The target was a putative phospho-carbohydrate aldolase from Pseudomonadota. The binding site lay mostly on its helices and extended onto the tail of the chain.

Target sequence: MDSSQQIEALNGTLSDCGLVAILRGVKPEEVESYGEVLVEGGIHLIEVPMNSPQPLNSIQKLAMRFGKQSLIGAGTVISKQQIDEVSEIGGKLIVMPHTDETLIRYALSKDLIPIPGVATPSEAFKAINAGAYVLKLFPAEQVLATGLKAWKAVIPPNIKILPVGGITPETMAPFMKAGAEGFGLGSRLYRPGISLSEFSQNVDAFVSQWQKLSAQGS

Starting binder, an 87-residue minibinder: GDDEEEEIDKEIYEILMKILEIIRKIRKKAYRRLRKLEKEQEEGGGDDDENEEKYDIALKLLKILRMIYIKLRKFPRKINKKMKKNQ

Here is the predicted structure of the unmutated complex.
């Protein structure tokens, strides 16, 4: 998949359902079951943070099982070696907690999708200048929806912004009104040990809210 | 009058939202069928060419359903914006 096809795939997936599942702490033995609930429920952007148990095994299982329908990758990526490891096993998403122009350019050179974390307009423009087209607004609890609205006056409109940090179904509405194109979902979606039944309820709550807000327009 | 038009717009909006939910349920069901095809291919080995063709067709169908969903979502957006302006 070349760069043009990557951008189309990401943008189409975000438009359909802009929710990124963050499976921090998931075990490889469990990950396919949670992946099934996500994909069946309509979430097609899935990342496993690199500080999870055996994260490459989990990412590989998700990519093998769901990679034809979904974009799978790693979160908490902080090195070129990690990017290489994720690429080798079929991961596509490279989600970072920080703004590192070298890592952004490296992920792009490997035909991967970097999603760098940014908290200020200066960091956002550094990421954009390195070639990023989707940004993780992190932590959303500090920037807030009002901050995002202000950012939208200066950030190029083709750049997608995904608030991450403390997102609940109830907090999605202010961010979407401010121009968010999606969200990263952490502990309110998934925690280690959550039952599949409760996880499915969380997925349905978030996806239902996304569909309601997306049909209302912003 | 304006009250009658707003009531009609609200009814149309609700119908469109129900249609979008029906499409979401159809997409979930189609996806479960794809998983069944994947499992059968992995376990049985069967006729790989025929099963691969069925899988590719099903993937294309899901892409088409996604496109239809995204296009239909534009209509309730327009109606909702109209109702908000009249408030």
């Amino acid at each position: 998949m070349d760069s043009s096809q990557q951008i189309e795939a990401l943008n189409g997936t975000l438009s359909d359902c802009g929710l990124v599942a963050i499976l921090r702490g998931v075990k490889p033995e469990e990950v396919e079951s949670y992946g099934e609930v996500l994909v069946e429920g309509g979430i097609h952007l899935i990342e496993v943070p690199m500080n999870s148990p055996q994260p490459l095994n989990s990412i590989q299982k998700l990519a093998m099982r769901f990679g034809k329908q979904s974009l799978i990758g790693a979160g908490t990526v902080i090195s070129k070696q990690q990017i290489d490891e994720v690429s080798e096993i079929g991961g596509k998403l490279i989600v970072m907690p920080h703004t590192d122009e070298t890592l952004i350019r490296y992920a792009l050179s490997k035909d991967l999708i970097p999603i760098p974390g940014v908290a200020t307009p200066s960091e956002a423009f550094k990421a954009i200048n390195a070639g990023a087209y989707v940004l993780k607004l992190f932590p959303a609890e500090q920037v807030l929806a009002t901050g995002l609205k202000a950012w939208k006056a200066v950030i190029p409109p083709n750049i997608k912004i995904l608030p991450v940090g403390g997102i609940t179904p109830e907090t999605m509405a202010p961010f979407m009104k401010a121009g968010a194109e999606g969200f990263g979902l952490g502990s309110r979606l998934y925690r280690p040990g959550i039952s599949l039944s409760e996880f499915s309820q969380n997925v349905d709550a978030f996806v239902s809210q996304w569909q309601k807000l997306s049909a209302q327009g912003s | 009058g304006d009250d009658e038009e707003e009531e009609i717009d609200k009814e149309i909006y609700e119908i469109l939202m129900k249609i979008l939910e029906i499409i979401r349920k159809i997409r979930k069901k189609a996806y479960r069928r794809l998983r069944k095809l994947e499992k059968e291919q992995e376990e049985g080995g069967g006729d790989d060419d025929e099963n691969e063709e069925k899988y590719d067709i099903a993937l294309k169908l899901l892409k088409i359903l996604r496109m239809i969903y995204i296009k239909l979502r534009k209509f309730p957006r327009k109606i909702n914006k109209k109702m908000k302006k009249n408030q």

Every structure and effect below was derived from computer predictions, and nothing was measured. Substitutions always refer to the binder, and the template means the best design up to that point.

## Variant 1

Met17His, Tyr31Phe and Arg35Lys changed helix 1. Met17 had rested on target Ala215, Tyr31 on target Val39, Glu40 and Gln69, and Arg35 had formed a salt bridge with target Glu36.

With these in place, predicted binding was weaker than for the starting design, which remained the template. No reliable binding arrangement emerged, so the contacts could not explain the loss.

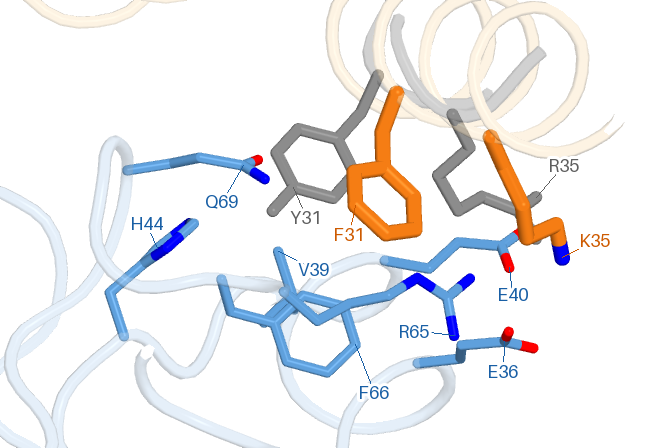
Tyr31Phe and Arg35Lys near target Glu36, Val39 and Glu40, with old side chains gray, new ones orange and target residues blue. Here and below, any dashes link polar atoms that lie close in one sampled model; some don't hold up in repeat predictions, and the text doesn't count them.

## Variant 2

Pro76Ala replaced a helix 2 proline that only grazed target Ala215.

This variant was predicted to engage the target far more strongly and became the template. Alanine also just grazed Ala215, but binder Tyr69 and Arg73 gained hydrogen bonds to target Gln211, while binder Arg24 lost its own. Arg73 also traded a bond to target Ser15 for one to the target Asp16 backbone. Proline disrupts helices, so removing it probably let helix 2 seat better.

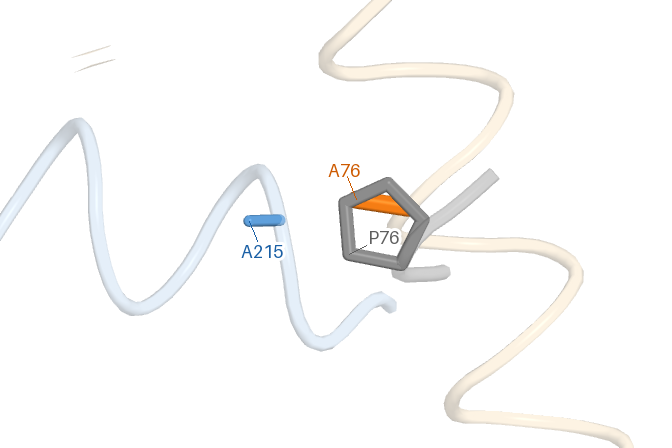
Pro76Ala beside target Ala215.

## Variant 3

Arg35Leu, Arg77Lys and Lys84Glu came together. Arg35 now lay against target Glu36 and Phe66, Arg77 hydrogen-bonded to the backbone of target Ser214 and Ala215, and Lys84 had no steady partner.

Benchmarked against the template, the variant ranked about equally for predicted binding and was not kept. Leu35 preserved the packing, Lys77 retained the backbone bond to Ala215 but not Ser214, and Glu84 brushed target Gln216. The Ser214 bond seemed dispensable.

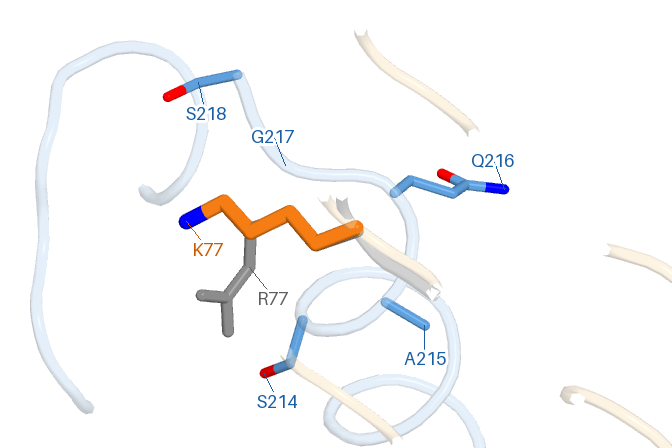
Arg77Lys alongside target Ser214 through Ser218.

## Variant 4

Tyr31Thr joined Arg35Leu and Arg77Lys, whose arginines had the contacts just described. Tyr31 had covered target Val39, Glu40, His44 and Gln69, hydrogen-bonding to His44.

Predicted affinity improved, and all three were carried forward. Thr31 touched only Val39 and Glu40, Leu35 and Lys77 behaved as before, and binder Arg24 gained a hydrogen bond to target Ser208. Comparison with variant 3 suggested that the smaller threonine helped helix 1 settle, although Lys84Glu also distinguished the two.

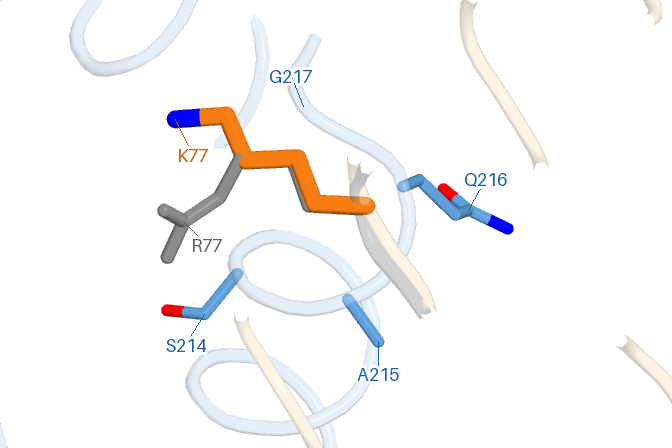
Arg77Lys next to target Ser214, Ala215, Gln216 and Gly217.

## Variant 5

Lys77Asp reversed the charge of a residue that had bonded backbone to backbone with target Ala215 and leaned on target Gly217.

Modelled association was strongly disfavored relative to the template, so Lys77 stayed. Asp77 kept those contacts and even added a hydrogen bond to Gly217, but binder Arg24 and Arg73 lost their bonds to target Ser208 and Gln211. The end of a helix exposes carbonyl oxygens, which may explain why this part of the target suited lysine or arginine better than an acid.

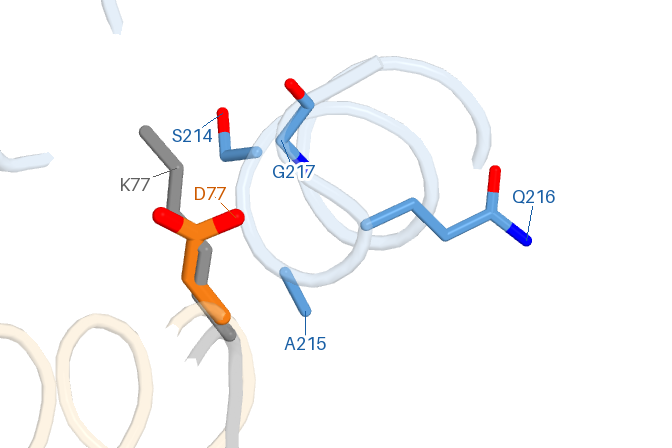
Lys77Asp facing target Ser214 through Gly217.

## Variant 6

Lys78Ala trimmed a helix 2 side chain with no lasting target contact.

The predicted consequence for complex formation was essentially nil, and the template stood. Ala78 made no steady contact either, so this charge, unlike its neighbor's, apparently lay outside the interface.

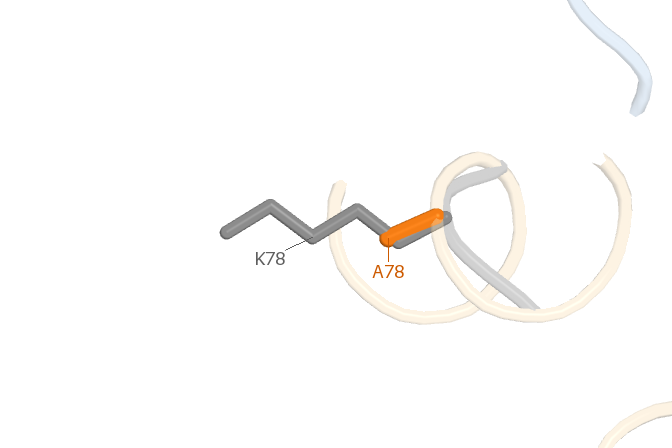
Lys78Ala, with no target residue close enough to draw.

## Variant 7

Leu34Glu put an acid where helix 1 had packed against target Gln69.

With it in place, predicted binding was about the same, and Leu34 was retained. Glu34 hydrogen-bonded to Gln69, while binder Ile70 lost touch with target Ser15. Glutamine offers both methylene groups and an amide, so it plausibly accommodated either partner.

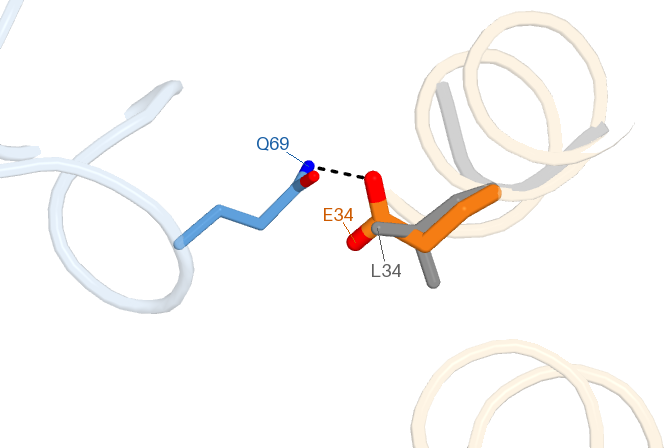
Leu34Glu beside target Gln69.

## Variant 8

Arg24Trp, Arg66Trp and Tyr69Ser spanned both helices. Arg24 had hydrogen-bonded to target Ser208, Arg66 had lain across target Gly12 and Asp16, and Tyr69 had packed against and bonded to target Gln211.

This variant was predicted to engage the target much less strongly and was dropped. Trp24 spread over target Gly41, Gly42, Val207 and Gln211, Trp66 kept the old packing, and Ser69 scarcely reached Asp16. Binder Arg73 also lost its Gln211 bond. Extra aromatic surface apparently could not replace the polar contacts and positive charges, though no single substitution could be blamed.

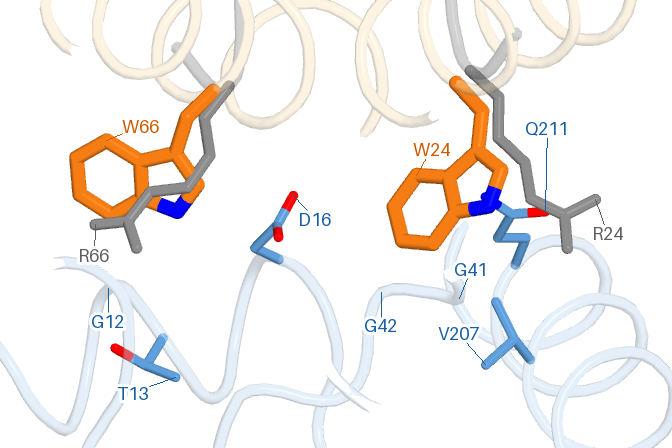
Arg24Trp and Arg66Trp among target Gly12, Asp16, Gly41, Gly42, Val207 and Gln211.

## Variant 9

Met17Phe, Glu38Phe and Lys85Glu were combined. Met17 had contacted target Ala215, Glu38 had formed a salt bridge with target Arg65, and Lys85 had no regular partner.

Against the template, the variant ranked about equally for predicted binding and was set aside. Phe17 skimmed target Lys212 and Ala215, Phe38 packed on Arg65, and Glu85 stayed free. The salt bridge may have contributed little, or the ring may have compensated for it.

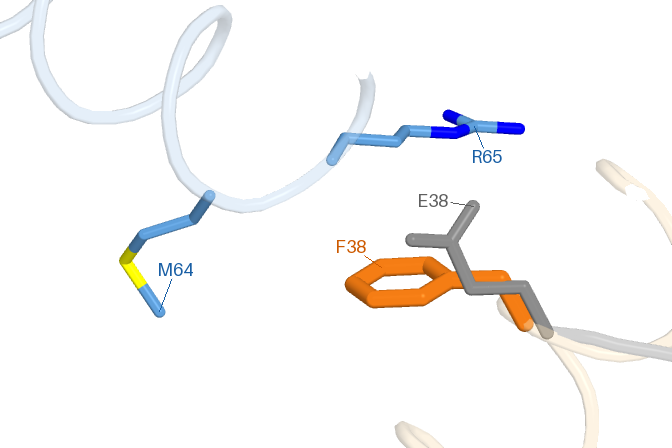
Glu38Phe near target Met64 and Arg65.

## Variant 10

Asn80Ser shortened a helix 2 residue that had touched target Gln216 and hydrogen-bonded to its backbone.

Predicted affinity was maintained, leaving the template unchanged. Ser80 still touched Gln216 but bonded to the target Gly217 backbone instead. Despite added contacts from binder Tyr13 and Lys77, this looked like an even exchange between small polar side chains.

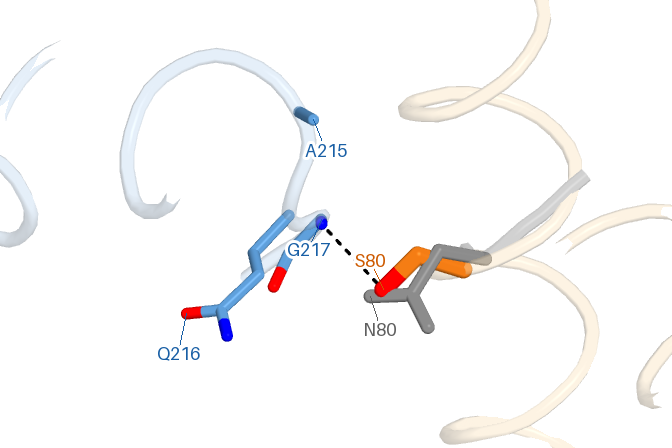
Asn80Ser beside target Ala215, Gln216 and Gly217.

## Variant 11

Thr31Gln, Arg66Leu and Lys77Ser altered three contact points. Thr31 had sat on target Val39 and Glu40, Arg66 on target Gly12 and Asp16, and Lys77 against target Ala215 and Gly217.

Modelled association was heavily disfavored, and the template was kept. The complex had no dependable pose from which to read contacts. Losing two positive charges, one beside Asp16, was a plausible cause, but the larger residue at 31 could also have mattered.

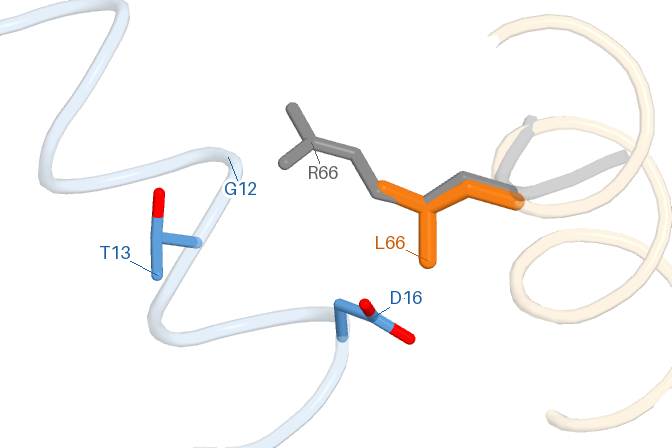
Arg66Leu near target Gly12, Thr13 and Asp16, with the variant overlaid on the earlier design's pose.

## Variant 12

Leu35His, Ile70Met and Arg73Asn were tried next. Leu35 had packed on target Glu36 and Phe66, and Ile70 on target Ser15 and Asp16. Arg73 had hydrogen-bonded to target Gln211 and the backbone of Ser15 and Asp16.

The computed effect on complex formation was negligible, and none was adopted. His35 added a hydrogen bond to target Glu40, Met70 made only light contact, and Asn73 bonded to target Ser214 and the Ala215 backbone. These new bonds may have offset those lost, so arginine was not indispensable at 73.

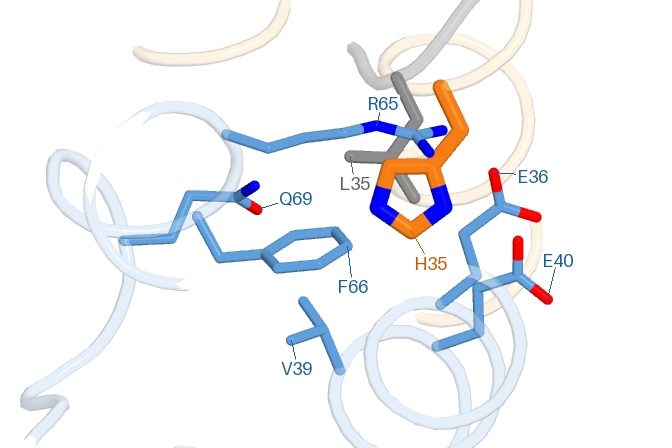
Leu35His among target Glu36, Val39, Glu40 and Phe66.

## Variant 13

Met17Ile introduced a branched side chain where methionine had rested on target Ala215.

With Ile17 in place, predicted binding matched the template's, and methionine stayed. Isoleucine only grazed Ala215, much like phenylalanine earlier, suggesting that close packing here mattered little.

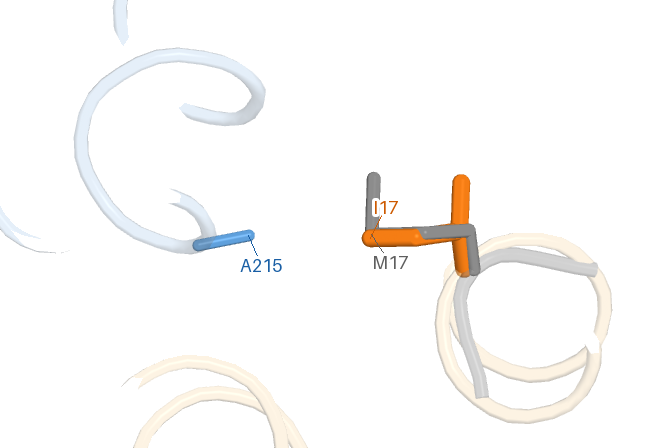
Met17Ile near target Ala215.

## Variant 14

Leu34Ile, Glu38Asn and Arg73Asp came as a set. Leu34 had touched target Gln69, Glu38 had paired with target Arg65, and Arg73 had linked target Ser15 and Asp16 with Gln211.

The variant was predicted to engage the target far less strongly and was discarded. No trustworthy pose was found. Since positions 34 and 38 had tolerated other changes, and 73 had accepted neutral asparagine, repulsion between Asp73 and target Asp16 was the leading suspect, though it was never tested alone.

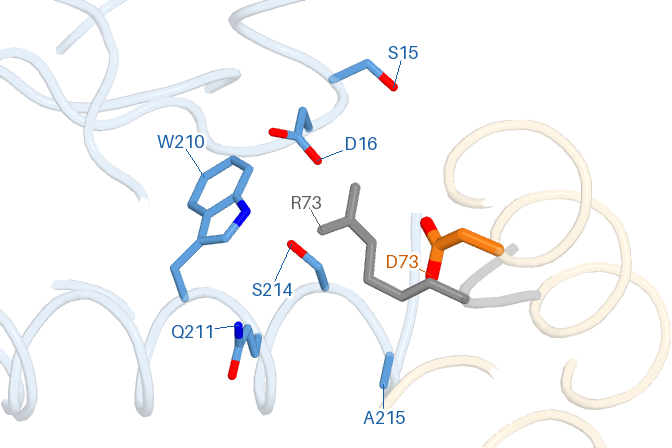
Arg73Asp among target Ser15, Asp16, Gln211, Ser214 and Ala215.

## Variant 15

Glu40Ile, Tyr69Lys and Asn80Ser were combined. The binder's Glu40 had no steady target contact, Tyr69 had bonded to target Gln211, and Asn80 to the target Gln216 backbone.

Benchmarked against the template, this variant ranked higher for predicted binding and replaced it. Ile40 remained out of contact, Ser80 again bonded to target Gly217, and Lys69 formed a salt bridge with target Asp16 and a hydrogen bond to its backbone. Binder Arg24 switched from target Ser208 to a salt bridge with target Asp204. Asn80Ser alone had been neutral, so better charge pairing was the likely reason, but Tyr69Lys and Glu40Ile were not separated.

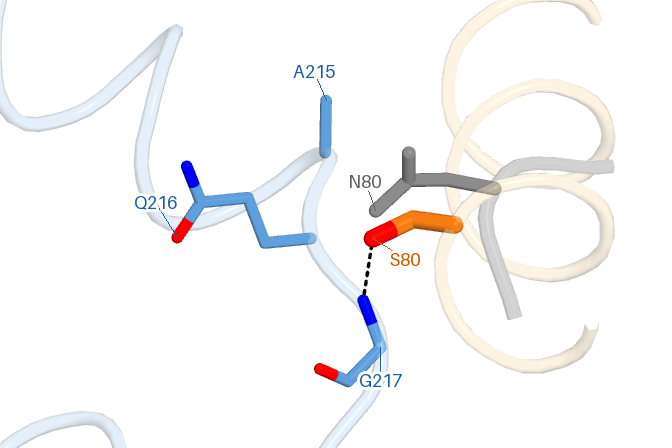
Asn80Ser against target Ala215, Gln216 and Gly217.

## The resulting design and the target's preferences

Variant 15 was the best overall, with a confidently modelled interface and far stronger predicted binding than the start. It carried Tyr31Thr, Arg35Leu, Glu40Ile, Tyr69Lys, Pro76Ala, Arg77Lys and Asn80Ser.

Final sequence: GDDEEEEIDKEIYEILMKILEIIRKIRKKATRRLLKLEKIQEEGGGDDDENEEKYDIALKLLKILRMIKIKLRKFAKKISKKMKKNQ

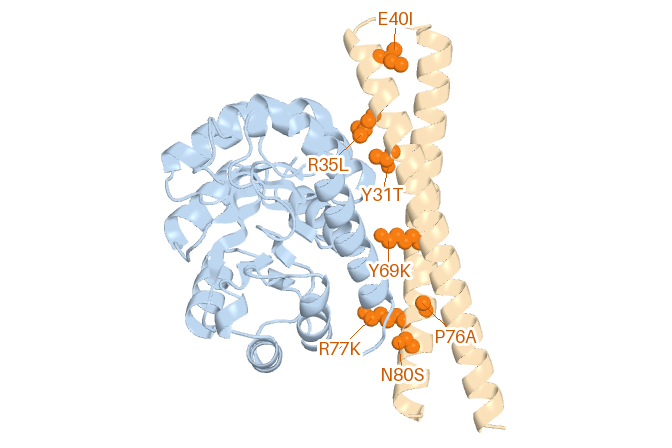
The whole final complex, with the target pale blue, the binder pale orange and side chains that differ from the start as orange spheres.

The predictions favored long, basic side chains facing the target's acids: binder Arg27, Arg66 and Lys69 around target Asp16, Arg24 and Lys28 at target Asp204, and Arg32 at target Glu40. They also favored a hydrogen-bond donor at binder position 73, lysine or arginine at 77, and a small polar residue at 80 to meet the backbone of the target's tail. Threonine at 31 and leucine at 35 suited the patch around target Val39 and Phe66, while binder positions 17, 34, 38 and 78 tolerated some variation.

The clearest things to avoid, by these predictions, were proline at 76 and aspartate at 77. Less certainly, they also argued against an acid at 73 and against trading the arginines at 24 and 66 for hydrophobic residues.